Nanobody variants against a PTS sorbitol transporter subunit IIA

The target is the PTS sorbitol transporter subunit IIA from Lachnospiraceae, or possibly one domain of it: MKWNAVITETGSEVMGLLRASNQVDFRPNDRPTDLADYSVSYEGRPSEDLKKGDRIEIGSSSFRIVGLGANVNEKLQTRGTCTMNFSEKHTPATPDSIMLSGIGYPETCIKNGAKISVK

The starting binder is a nanobody: EVQLVESGGGVVQPGRSLRLSCAASGFTLSNNYMSWVRQAPGKGLEWIGDILKKGDTWYNPSLKSLVTISRDDSTNTLYLQMNSLRAEDTAIYYCAKPVVSRGLLVMLWGKGTLVTVSS

The site centers on a target loop that mixes charged Arg31 and Asp34 with nonpolar Pro32 and Leu35. The nanobody meets it with Tyr33 from CDR1, much of CDR2, and Pro98 from CDR3. Other CDR3 residues reach the target's Ser21 and Tyr38, while framework Trp47 rests against the target's helical Thr78 and Arg79. Numbering runs sequentially along each chain and follows no antibody scheme.

Every structure and effect on binding here comes from a computational prediction, not a measurement. Each design is built on the best so far, called the template, and compared with it.

What happens with threonine in place of Asp56 and tyrosine in place of Pro98? Asp56, in CDR2, grazes the target's Pro32, and Pro98 lies against the target's Leu35. The pair is predicted to destabilize the complex greatly. No reliable bound arrangement emerges, and the two mutations' effects cannot be separated.

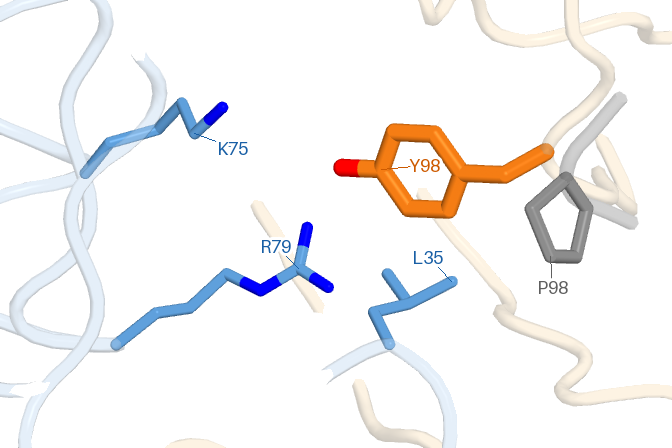
Tyrosine in place of Pro98 is shown with target Leu35, Lys75 and Arg79, with the old side chain gray, the new one orange and the target's residues blue. Dashes in these pictures mark polar contacts in a single prediction; some don't hold up in repeat predictions, and the text doesn't count them.

What does methionine in place of Asp56 do? The aspartate has only its glancing contact with target Pro32. Computed binding goes down. Methionine settles more fully against that proline, which suggests that extra nonpolar contact here does not repay the loss of an acidic, well-hydrated side chain.

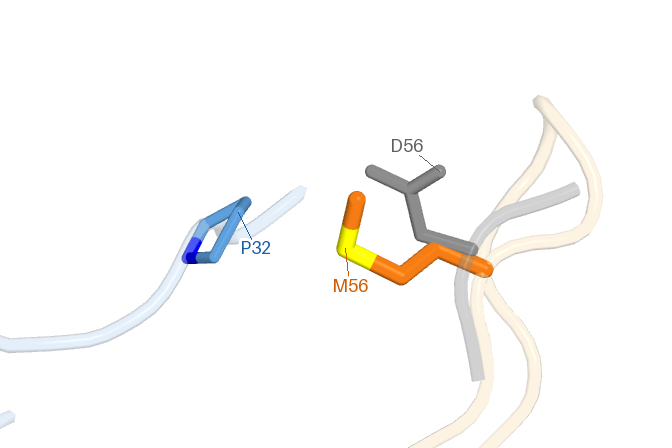
Methionine in place of Asp56 is shown with target Pro32.

How does glycine in place of Trp58 fare? This CDR2 tryptophan covers the target's Arg31 and Pro32. The calculation strongly disfavors the design and cannot place the nanobody with confidence. Glycine removes the whole ring system and adds backbone flexibility, probably leaving the target loop without an important support.

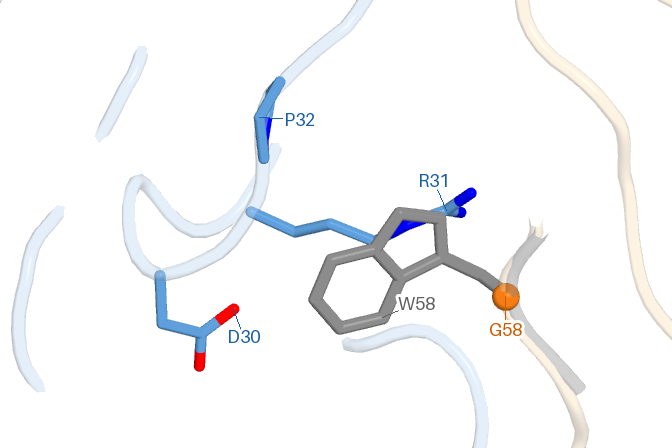
Glycine in place of Trp58 is shown with target Asp30, Arg31 and Pro32.

What about tyrosine in place of Asp56, the residue that just brushes target Pro32? The mutation is predicted to destabilize the complex. Tyrosine finds no lasting partner on the target, so the binder seems to give up a negative charge and receive nothing in exchange.

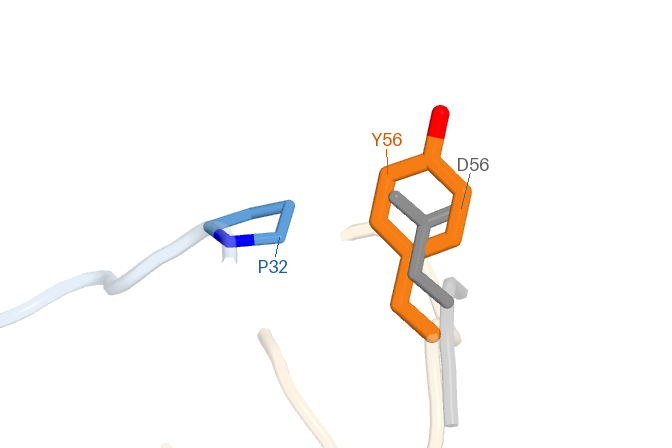
Tyrosine in place of Asp56 is shown with target Pro32.

What follows from arginine in place of Leu104? The leucine, in CDR3, leans on Ser21 in a target helix. Computed binding goes up, and this design becomes the template. Arginine keeps that contact and also reaches the target's Gln23. A long side chain with a polar tip probably suits these polar neighbors better than leucine does.

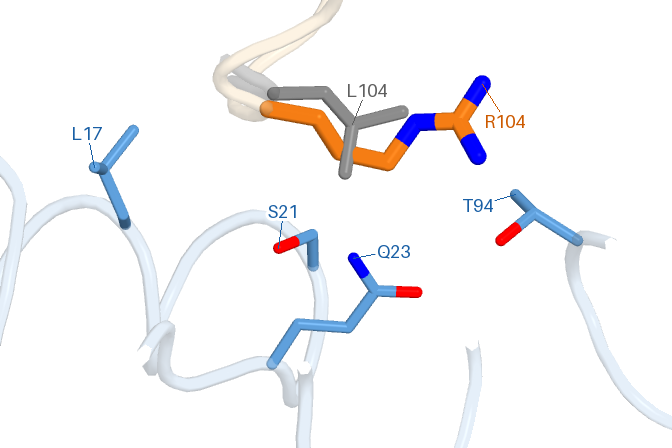
Arginine in place of Leu104 is shown with target Leu17, Ser21, Gln23 and Thr94.

How does the interface respond to glutamate in place of Leu52? This CDR2 leucine sits against target Pro32 and Asp34. Computed binding falls sharply. Glutamate forms a salt bridge with target Arg31, touches Thr33 and hydrogen bonds to the Asp34 backbone, while the binder's Ser35 and Asp50 gain links to target Arg79. However, the new charge lies close to that of Asp34, and the binder's Tyr33 loses contact with that aspartate. Repulsion and the loss of leucine's nonpolar fit against Pro32 likely outweigh the new bonds.

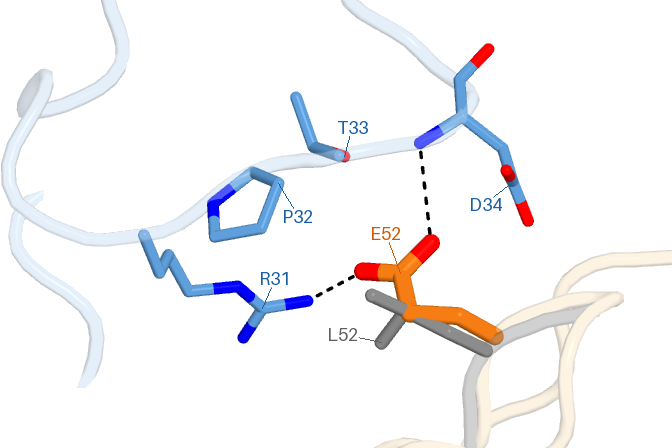
Glutamate in place of Leu52 is shown with target Arg31, Pro32, Thr33 and Asp34.

What is the effect of tyrosine in place of Trp58, whose rings lie over target Arg31 and Pro32? Computed binding is about the same, and the template keeps its tryptophan. Tyrosine touches the same residues. Taken with the glycine result, this suggests that the position needs a broad face, which either aromatic side chain can supply.

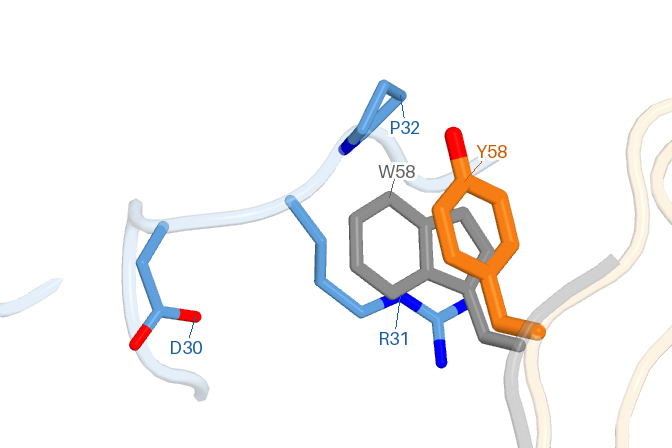
Tyrosine in place of Trp58 is shown with target Asp30, Arg31 and Pro32.

What comes of lysine in place of Tyr33 together with serine in place of Gly103? Tyr33 touches target Asp34 and Leu35, and Gly103, in CDR3, hydrogen bonds through its backbone to target Ser21. The combination is heavily disfavored by the calculation, which yields no dependable complex. Lysine may be repelled by the target's nearby arginines and serine may disturb CDR3, but this design cannot apportion the loss.

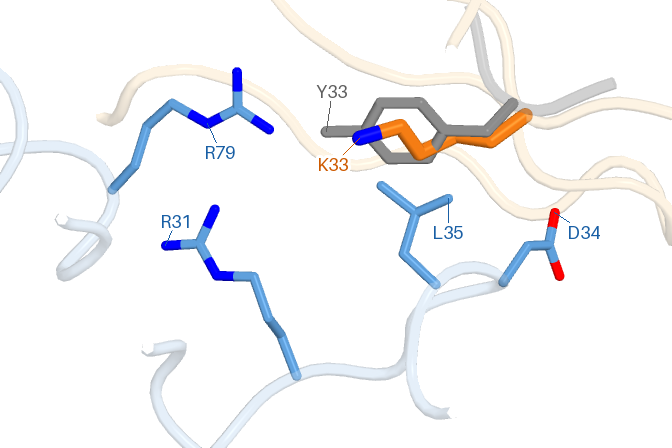
Lysine in place of Tyr33 is shown with target Arg31, Asp34, Leu35 and Arg79.

And serine in place of Leu52, which nestles against target Pro32 and Asp34? This is predicted to destabilize the complex severely, leaving the nanobody's position uncertain. Small, polar serine probably cannot replace the nonpolar surface that leucine offers the loop.

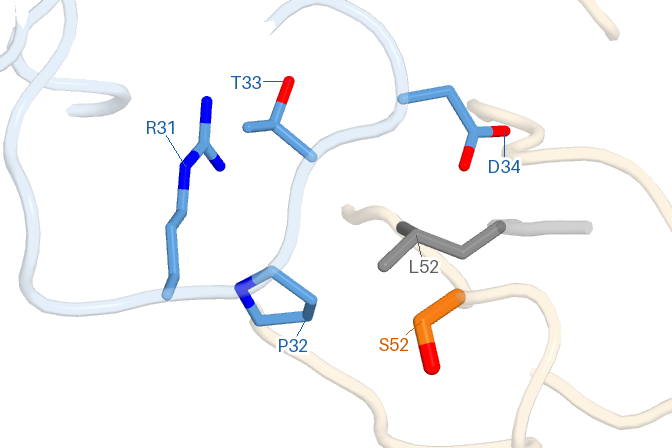
Serine in place of Leu52 is shown with target Arg31, Pro32, Thr33 and Asp34.

What does glutamine in place of Pro98 bring? The proline contacts target Leu35. Computed binding drops steeply, and there is no trustworthy arrangement to inspect. Proline's compact ring restricts the backbone, so in this template it may both shape CDR3 and fit a space that suits longer side chains poorly.

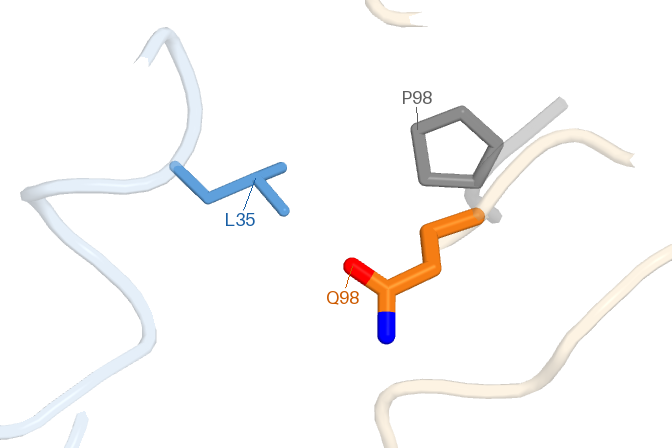
Glutamine in place of Pro98 is shown with target Leu35.

What happens with glutamate in place of both Asp56 and Met107? Asp56 skims target Pro32, while Met107, in CDR3, has no consistent contact with the target. The calculation favors the pair, and both mutations enter the template. Glu56 remains peripheral, but Glu107 forms a salt bridge with target Arg79, which also gains a hydrogen bond from the binder's Ser35 and a salt bridge from its Asp50. This network is a plausible source of the gain, although neither mutation is tested alone.

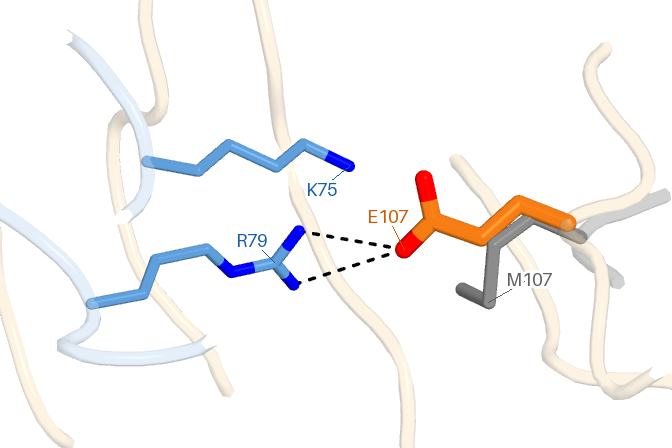
Glutamate in place of Met107 is shown with target Lys75 and Arg79.

How do phenylalanine in place of Glu56 and tryptophan in place of Glu107 compare? The first glutamate lightly touches target Pro32, and the second pairs with target Arg79. The design is predicted to be far less stable as a complex, and its binding geometry is unresolved. Tryptophan cannot make the salt bridge, and lost charge or added bulk at either position could contribute.

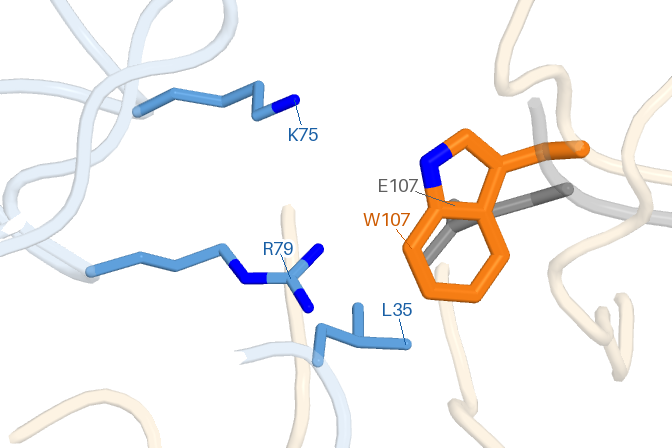
Tryptophan in place of Glu107 is shown with target Leu35, Lys75 and Arg79.

What does serine in place of Gly103 do by itself? The glycine's backbone bonds to target Ser21. Computed binding goes down a long way, with no convincing placement of the nanobody. Serine has the same backbone bonding groups, so the likely trouble is a lack of room for its side chain or a loop shape that only glycine adopts easily.

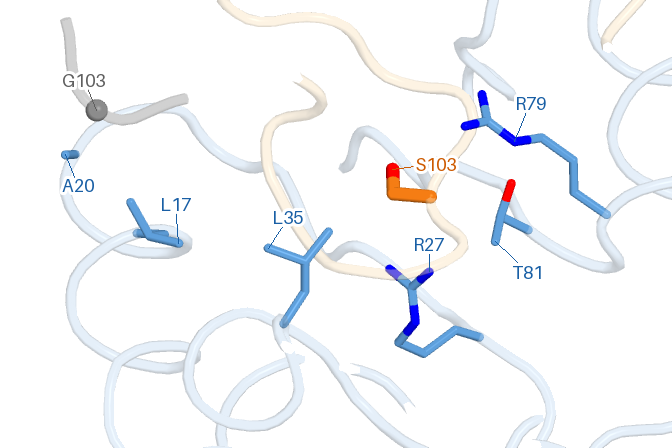
Serine in place of Gly103 is laid onto the template's pose, with target Leu17, Ala20, Arg27, Leu35, Arg79 and Thr81.

Where does leucine in place of Pro98, the neighbor of target Leu35, leave the design? It is strongly disfavored by the calculation. Leucine still touches Leu35, and the binder's Leu105 gains contact with target Tyr38, so the contacts do not explain the loss. Proline's compactness or rigidity may again matter in these surroundings.

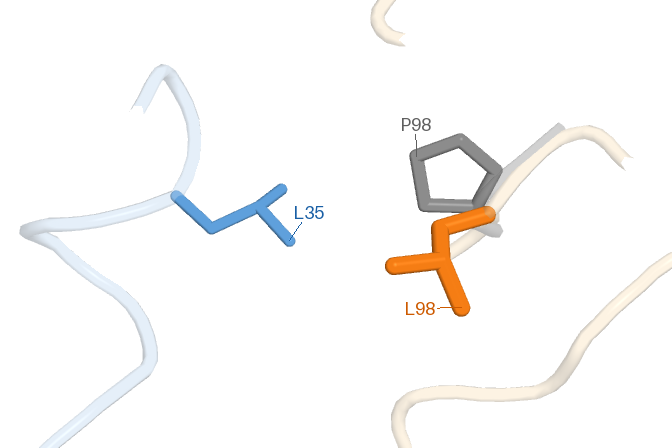
Leucine in place of Pro98 is shown with target Leu35.

What results from glutamate in place of Tyr33? In the current template, the tyrosine lies against target Asp34 and Leu35 and hydrogen bonds to Arg79. The mutation is predicted to stabilize the complex and is carried forward. Glutamate makes a salt bridge with target Arg31 and hydrogen bonds to the target's Thr33 and Asp34 backbone. These bonds apparently outweigh its closeness to the negative charge of Asp34. Similar bonds accompany a predicted loss at position 52, so their worth seems to depend on what the glutamate replaces.

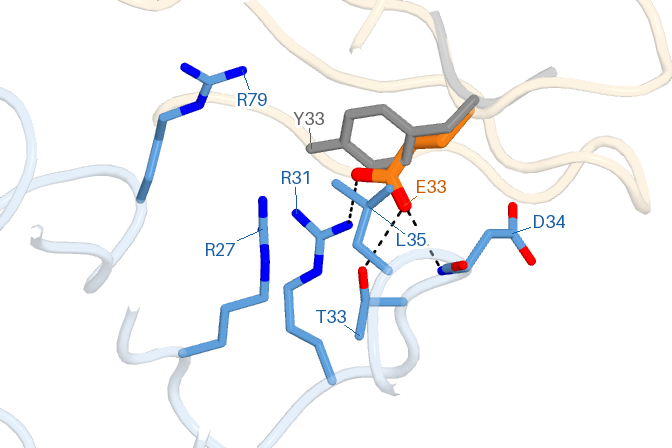
Glutamate in place of Tyr33 is shown with target Arg27, Arg31, Thr33, Asp34, Leu35 and Arg79.

How does this template take tyrosine in place of Pro98 along with asparagine in place of Arg102? Pro98 rests on target Leu35, and Arg102, also in CDR3, only just reaches target Ser21. Computed binding is essentially unchanged, and neither mutation is kept. Tyrosine holds the Leu35 contact and hydrogen bonds to target Lys75, while asparagine has no steady partner. The binder's Leu105 gains contact with target Tyr38, but Ser35 and Asp50 let go of target Arg79, Asn60 leaves target Thr78, and Glu107 nears the like-charged target Asp96. Gains and losses may cancel. The smaller Glu33 might make room for tyrosine, though no design isolates that effect.

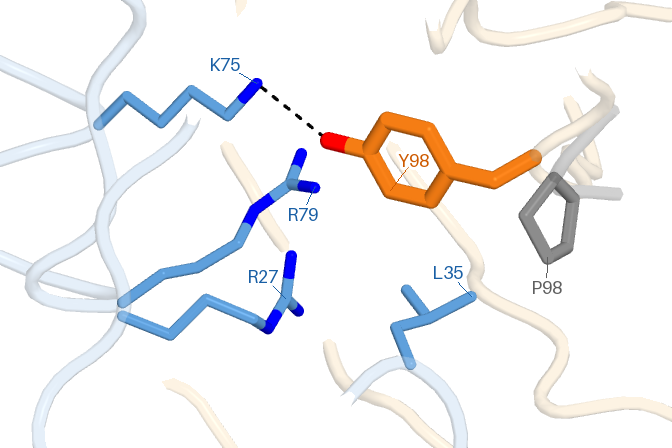
Tyrosine in place of Pro98 is shown with target Arg27, Leu35, Lys75 and Arg79.

What about glutamine in place of Leu52, which still lies against target Pro32 and Asp34? The calculation disfavors it. Glutamine touches Pro32 and hydrogen bonds to its backbone, but the Asp34 contact goes, and the binder's Glu33 loses its salt bridge with target Arg31. As with glutamate and serine, a polar side chain appears to fit this spot less well than leucine.

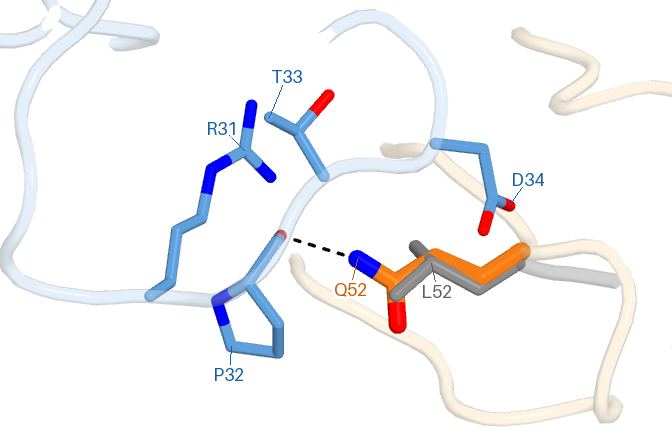
Glutamine in place of Leu52 is shown with target Arg31, Pro32, Thr33 and Asp34.

The best design overall has glutamate in place of Tyr33, Asp56 and Met107, and arginine in place of Leu104. Its interface is confidently modelled, and its computed binding is far better than that of the start.

Its sequence is: EVQLVESGGGVVQPGRSLRLSCAASGFTLSNNEMSWVRQAPGKGLEWIGDILKKGETWYNPSLKSLVTISRDDSTNTLYLQMNSLRAEDTAIYYCAKPVVSRGRLVELWGKGTLVTVSS

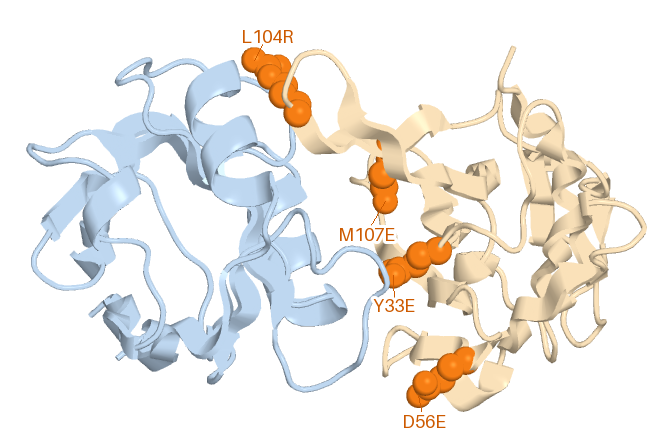
The whole final complex is shown with the target pale blue, the binder pale orange and the side chains that differ from the start as orange spheres.

What, then, does this target want from a binder? The predictions favor acidic side chains facing its arginines: Glu33 for target Arg31, Glu107 for target Arg79, and Asp50 for both, helped by the hydrogen bond from Ser35 to Arg79. Around these charges they favor close packing, with Leu52 and either tryptophan or tyrosine at 58 against the target's Pro32 loop, while the unvaried Trp47 covers target Thr78 and Arg79. In CDR3 they favor glycine at 103 and a long, polar arginine at 104, beside target Ser21 and Gln23.

The predictions argue against polar replacements for Leu52, removing the ring at 58, adding even serine's small side chain at 103, and trading the acid at 56 for a bulky uncharged residue. Proline is the safest choice at 98, where tyrosine draws level only in one combination. Added contacts alone are a poor guide, since several designs gain them while their computed binding goes down.